User: A phenylalanine on a helix lies at the heart of this site on the FAD-binding PCMH-type domain of Chlamydia felis UDP-N-acetylenolpyruvoylglucosamine reductase.

The target is: RIGGPANYFKEVNSAEEAQQVIQFLYSQNYPFIIVGKGSNCLFDDQGFDGFVLYNNIQKKEFLSETTIKVYSGMSFSFLGKTLSSSGYSGLEFAVGIPGSVGGAVFMNAGIGNQDIASAIESVEAINSNGDIISYQAAELEFGYRRSRFQNSKEFILSATFRLSKS

The starting nanobody is: QVQLQESGGGLVQPGGSLRLSCAASGSISSLIATGWYRQPPGKQREWVATIFQVGLLFYADSVKGRFAISRDNAKNTVYLQMNDLKPEDTAVYYCNAYKRGRDSWGQGTQVTVSS

Predicted structure:
Amino acid sequence: RIGGPANYFKEVNSAEEAQQVIQFLYSQNYPFIIVGKGSNCLFDDQGFDGFVLYNNIQKKEFLSETTIKVYSGMSFSFLGKTLSSSGYSGLEFAVGIPGSVGGAVFMNAGIGNQDIASAIESVEAINSNGDIISYQAAELEFGYRRSRFQNSKEFILSATFRLSKS
Amino acid sequence: QVQLQESGGGLVQPGGSLRLSCAASGSISSLIATGWYRQPPGKQREWVATIFQVGLLFYADSVKGRFAISRDNAKNTVYLQMNDLKPEDTAVYYCNAYKRGRDSWGQGTQVTVSS
Repeated sequence: RIGGPANYFKEVNSAEEAQQVIQFLYSQNYPFIIVGKGSNCLFDDQGFDGFVLYNNIQKKEFLSETTIKVYSGMSFSFLGKTLSSSGYSGLEFAVGIPGSVGGAVFMNAGIGNQDIASAIESVEAINSNGDIISYQAAELEFGYRRSRFQNSKEFILSATFRLSKS
Repeated sequence: QVQLQESGGGLVQPGGSLRLSCAASGSISSLIATGWYRQPPGKQREWVATIFQVGLLFYADSVKGRFAISRDNAKNTVYLQMNDLKPEDTAVYYCNAYKRGRDSWGQGTQVTVSS
């Protein structure tokens, strides 16, 4: 539900929009949550008291033959299907995981013995000041269904994945 | 620091309109966000509307569809067009400007909606 008690729904479509909105919300001490593709947010009578930001930042680019940078609003399962169909390996497990790339990174999403941690090189996030911070894989504090982002107030902007070409 | 001065408040009948202006002492084009807050009698200040440098517009539910925020960067002025005013809109209205962790506030302008 959009427009519940103090509920402000807005789409975010670029890094610049995210940077400005995130730093403003923090500076005003406004609560917010990030939602994306496949998000199942149900709002009852009380709703969420704050901003609901829909992450619609959708783009990807190869940084090399074997690395791809993907923005957090993209569907993770669609990314997996697209890369596999193009002859890349490393993200096949994503096909079975609903939701956005951002959600998958946030939870270290996985199936069986494969997860985000097994394929990730780095993540860019927006901090409370609106600065873009790059984290290498070792800094992401991945564990079962957890990442550094559950203990921080950062907006996951992009993820860079390691791939193999067959 | 940007200095802000509001104007355009006054007494108006329910259903009426007012346009508030907020003149800034410096350039508003570099500010991350500019906007309006209000303090109703006996209540805490509450957020009304914000316009971001990138052009996004945010409105509180209570004013959505009735108020419109805009800006004129050449005149360093932010506007709040208030239509279909209700007694509940009675408040002191404050202009706010935000840049990287710093807020600037105007002195406020009184809006009274009464029969």

How do they meet?

Expert: Every structure and binding effect here is inferred by computation, not observed. Numbering runs sequentially along each chain, without an antibody scheme. That phenylalanine, target Phe24, is surrounded by binder Ala33, Thr50, Phe52 and Tyr98. CDR2 follows the same helix past target Gln20, while framework Trp47 rests against target Tyr8, Tyr30 and Phe51. This design is the baseline until an edit improves on it.

User: What does Ile32Thr do in CDR1?

Expert: It ranks far worse. Ile32 lies against target Gln20 and Gln23, whereas the threonine variant cannot be placed reliably. The smaller, more polar side chain may cover those glutamines too poorly.

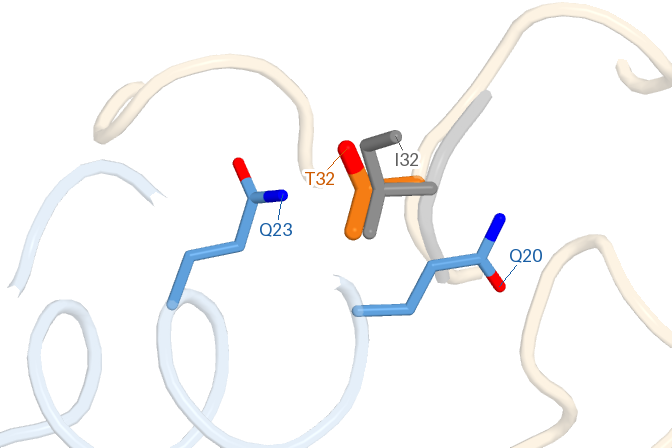
Ile32Thr overlaid on the baseline pose, with the old side chain gray, the new one orange, and target Gln20 and Gln23 blue. Dashes in these pictures mark polar contacts in a single prediction; the text counts only contacts that most of the models share.

User: And Val54Leu in CDR2?

Expert: Predicted binding is much weaker. Val54 nestles among target Glu16, Glu17 and Gln20, with a backbone hydrogen bond to Gln20. Leucine yields no dependable pose, perhaps because it is too long.

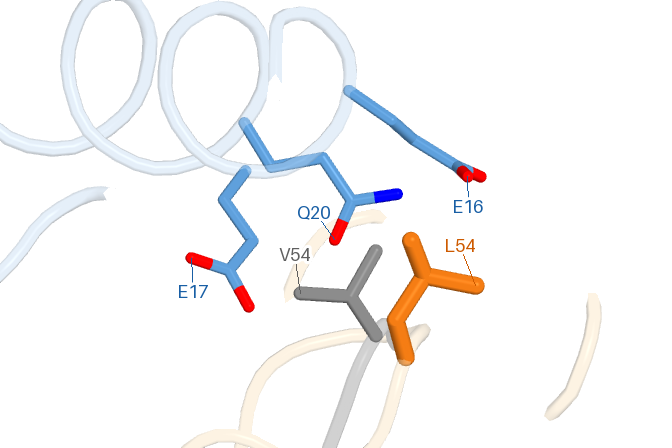
Val54Leu overlaid on the baseline pose beside target Glu16, Glu17 and Gln20.

User: What about Thr50Ser, also in CDR2?

Expert: It is expected to hurt badly. Thr50 touches target Phe24, and with serine the binding arrangement becomes uncertain. The missing methyl group may be needed against the ring.

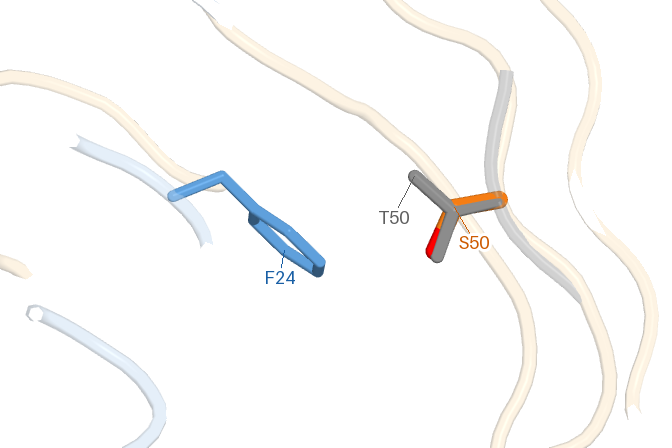
Thr50Ser overlaid on the baseline pose beside target Phe24.

User: How does Arg100Lys fare in CDR3?

Expert: Predicted affinity is higher, so Lys100 enters the baseline. Both residues form a salt bridge with target Asp131. Lysine's compact charged tip may fit more easily, though the contacts don't explain the gain.

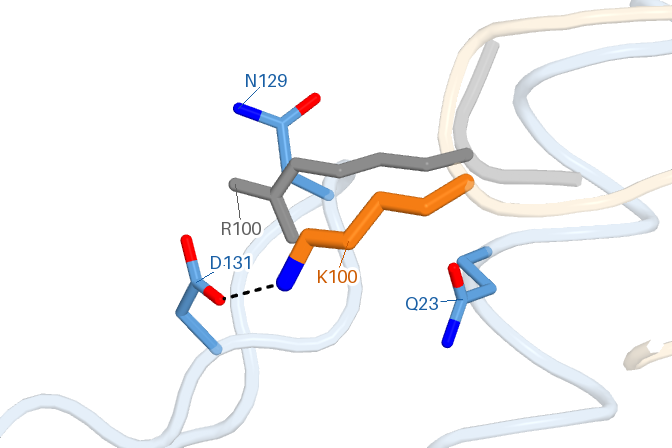
Arg100Lys with target Gln23, Asn129 and Asp131.

User: And Tyr98Phe in that loop?

Expert: It ranks better and is carried forward. The ring still meets target Gln23, Phe24 and Ser27, and binder Asp61 now reaches target Tyr8. Tyrosine's hydroxyl plausibly adds bulk and polarity that this spot does not reward.

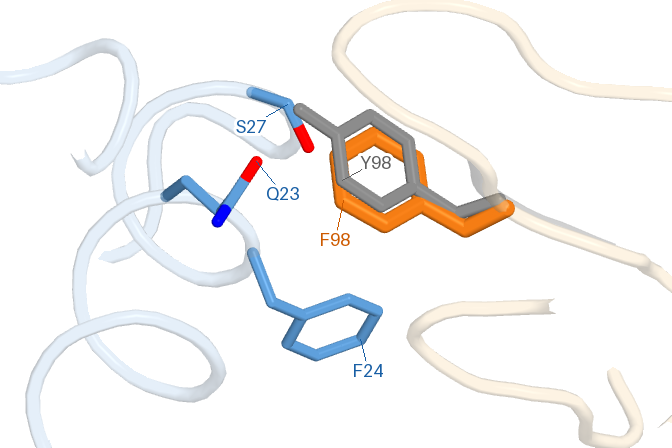
Tyr98Phe with target Gln23, Phe24 and Ser27.

User: What happens with Thr50Val?

Expert: It is inferior by the score, so threonine stays. Valine replaces the hydroxyl with a methyl and still touches target Phe24, leaving no evident cause for the drop.

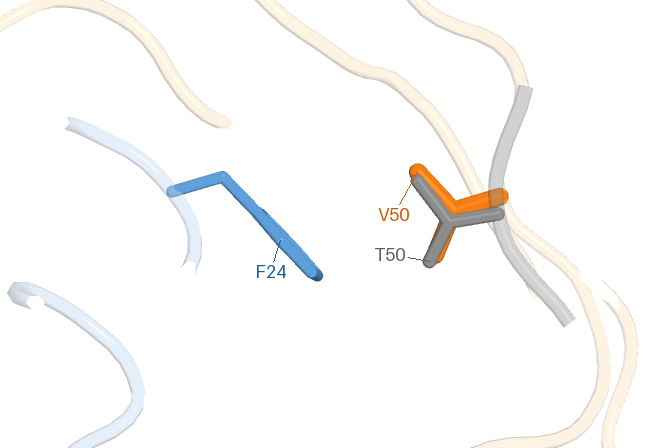
Thr50Val beside target Phe24.

User: How about Gln53Ser in CDR2?

Expert: Predicted binding is weaker. Serine, like glutamine, hydrogen-bonds to target Gln20 and keeps the backbone bond there too. The side chain is shorter, but the contacts offer no explanation.

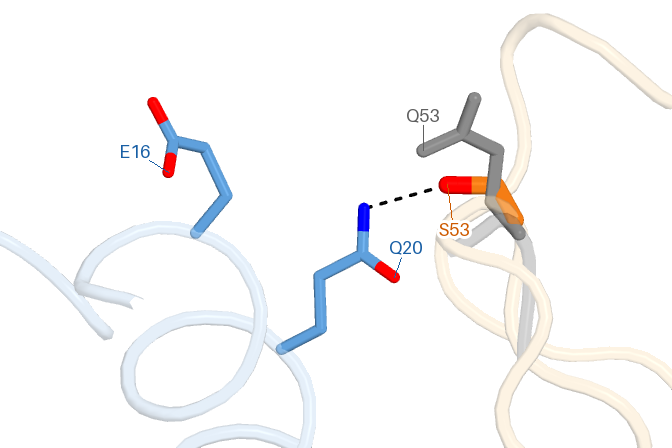
Gln53Ser with target Glu16 and Gln20.

User: What comes of the Phe98Trp trial?

Expert: Predicted affinity is far lower. Tryptophan keeps the contacts with target Gln23, Phe24 and Ser27 and adds a hydrogen bond to Ser27, but binder Asp61 leaves target Tyr8. The larger ring may shift the nanobody at a cost the new bond cannot repay.

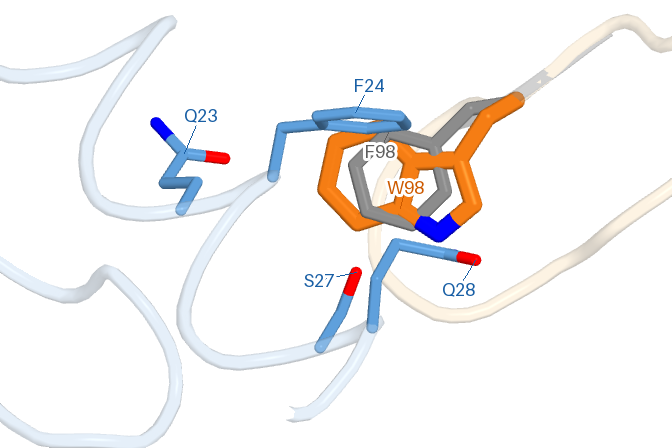
Phe98Trp with target Gln23, Phe24, Ser27 and Gln28.

User: And Ala33Leu in CDR1?

Expert: It ranks much worse. In the current baseline, Ala33 only grazes target Phe24, and the leucine variant has no trustworthy pose. There is probably too little room for a large side chain.

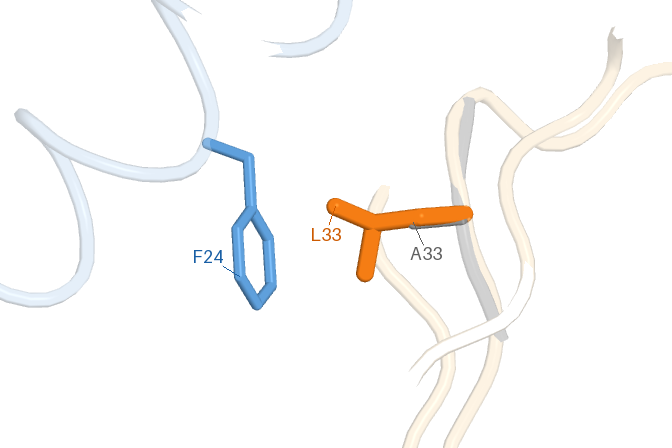
Ala33Leu overlaid on the baseline pose beside target Phe24.

User: What does Phe98Leu do?

Expert: This edit is expected to help, and it joins Lys100 in the baseline. Leucine retains the contacts with target Gln23, Phe24 and Ser27. Binder Trp47 now reaches target Phe24 and binder Tyr37 settles against target Gln28, although binder Leu57 loses its backbone hydrogen bond to target Lys10. A smaller nonpolar residue seems to let the framework sit closer.

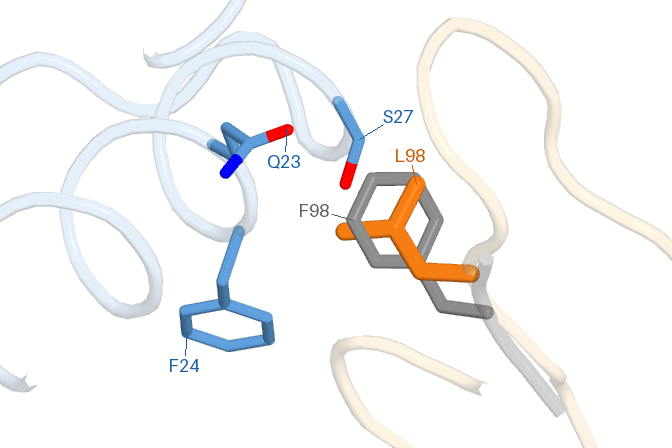
Phe98Leu with target Gln23, Phe24 and Ser27.

User: How does Ile32Leu compare?

Expert: Predicted affinity is lower. Leucine still meets target Gln20 and Gln23, but packing is lost between binder Tyr37 and target Gln28, binder Asp61 and target Tyr8, and binder Leu98 and target Gln23. Moving the side chain's branch point may unsettle the wider fit.

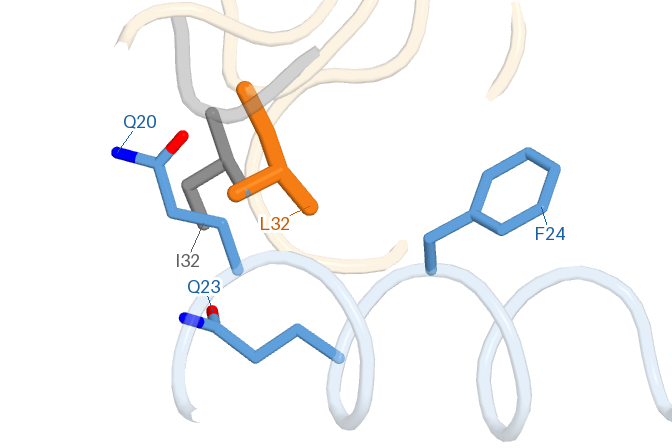
Ile32Leu with target Gln20, Gln23 and Phe24.

User: And Asp103Ser in CDR3?

Expert: It ranks about the same, and the baseline keeps aspartate. Asp103 by now only brushes target Ser27 and Gln28, and serine just skims Gln28. Binder Ala60 replaces Asp61 against target Tyr8, while binder Tyr37 loses its hydrogen bond to target Gln28. These shifts may be minor or may cancel.

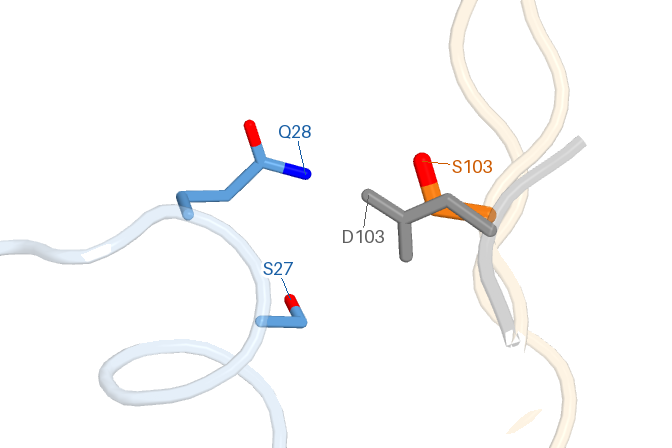
Asp103Ser with target Ser27 and Gln28.

User: What does Thr50Val do with Leu98 present?

Expert: Predicted binding is essentially unchanged, and Thr50 remains. Either residue rests on target Phe24. The same edit ranks worse alongside Phe98, so its effect appears to depend on what else surrounds the target ring.

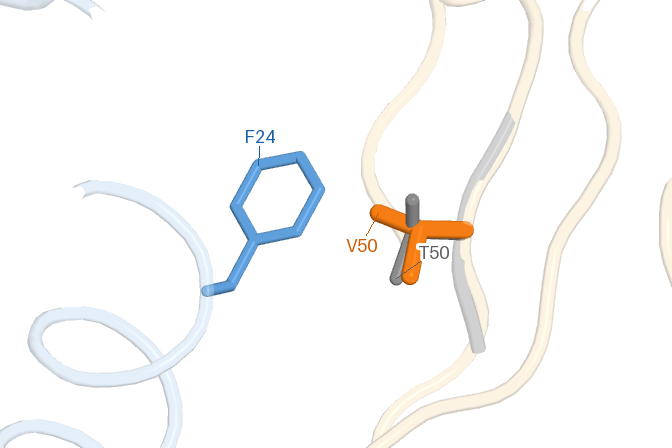
Thr50Val shown with target Phe24.

User: What about Val54Thr?

Expert: It is far inferior by the score. Threonine preserves valine's contacts with target Glu16, Glu17 and Gln20 and adds a hydrogen bond to Gln20, but binder Gln53 loses its backbone bond to that residue. The new hydroxyl may compete with a better arrangement.

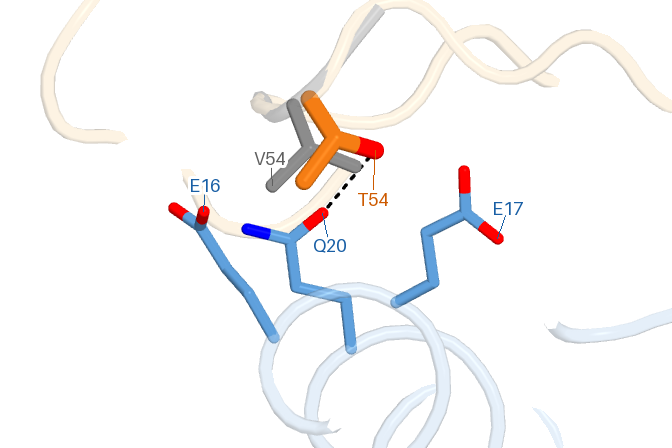
Val54Thr with target Glu16, Glu17 and Gln20.

User: And Phe52Leu in CDR2?

Expert: It is expected to hurt greatly. Leucine still touches target Gln20, Val21 and Phe24, and binder Leu57 regains its backbone bond to target Lys10. However, binder Phe58, Asp61 and Leu98 lose contact with target Val21, Tyr8 and Phe24, respectively. The broad ring of Phe52 probably supports the packing around it.

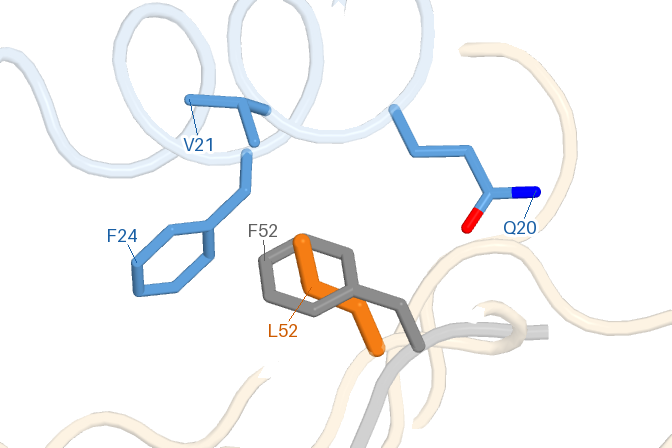
Phe52Leu with target Gln20, Val21 and Phe24.

User: Which design is best overall?

Expert: The one carrying Tyr98Leu and Arg100Lys ranks far better than the start, and its interface is predicted with confidence.

Its sequence is: QVQLQESGGGLVQPGGSLRLSCAASGSISSLIATGWYRQPPGKQREWVATIFQVGLLFYADSVKGRFAISRDNAKNTVYLQMNDLKPEDTAVYYCNALKKGRDSWGQGTQVTVSS

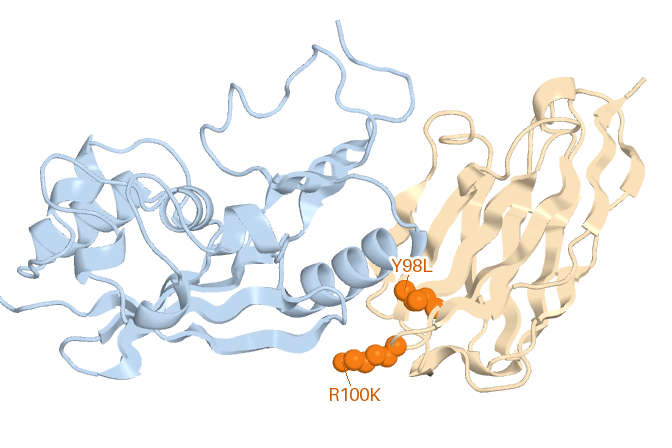
The final complex, with the target pale blue, the binder pale orange, and binder Leu98 and Lys100 as orange spheres.

User: What does this target want from a binder?

Expert: The predictions favor closely fitted, largely nonpolar packing around target Phe24: aromatic residues at binder positions 47 and 52, a small alanine at 33, and leucine rather than a ring at 98. Position 50 suits a beta-branched residue, with valine matching threonine alongside Leu98. Near target Gln20, they favor binder Ile32, Gln53 and Val54 with the backbone hydrogen bonds intact, and opposite target Asp131 they prefer Lys100 to arginine. Binder Tyr37, Leu56, Phe58 and Asp61 complete the modelled interface, though they, like Trp47, are untested by any edit.

The predictions argue against extra bulk at binder positions 33, 54 and 98, smaller residues at 32, 50, 52 and 53, and altered branching at 32. They also disfavor gaining a hydrogen bond at the expense of existing contacts.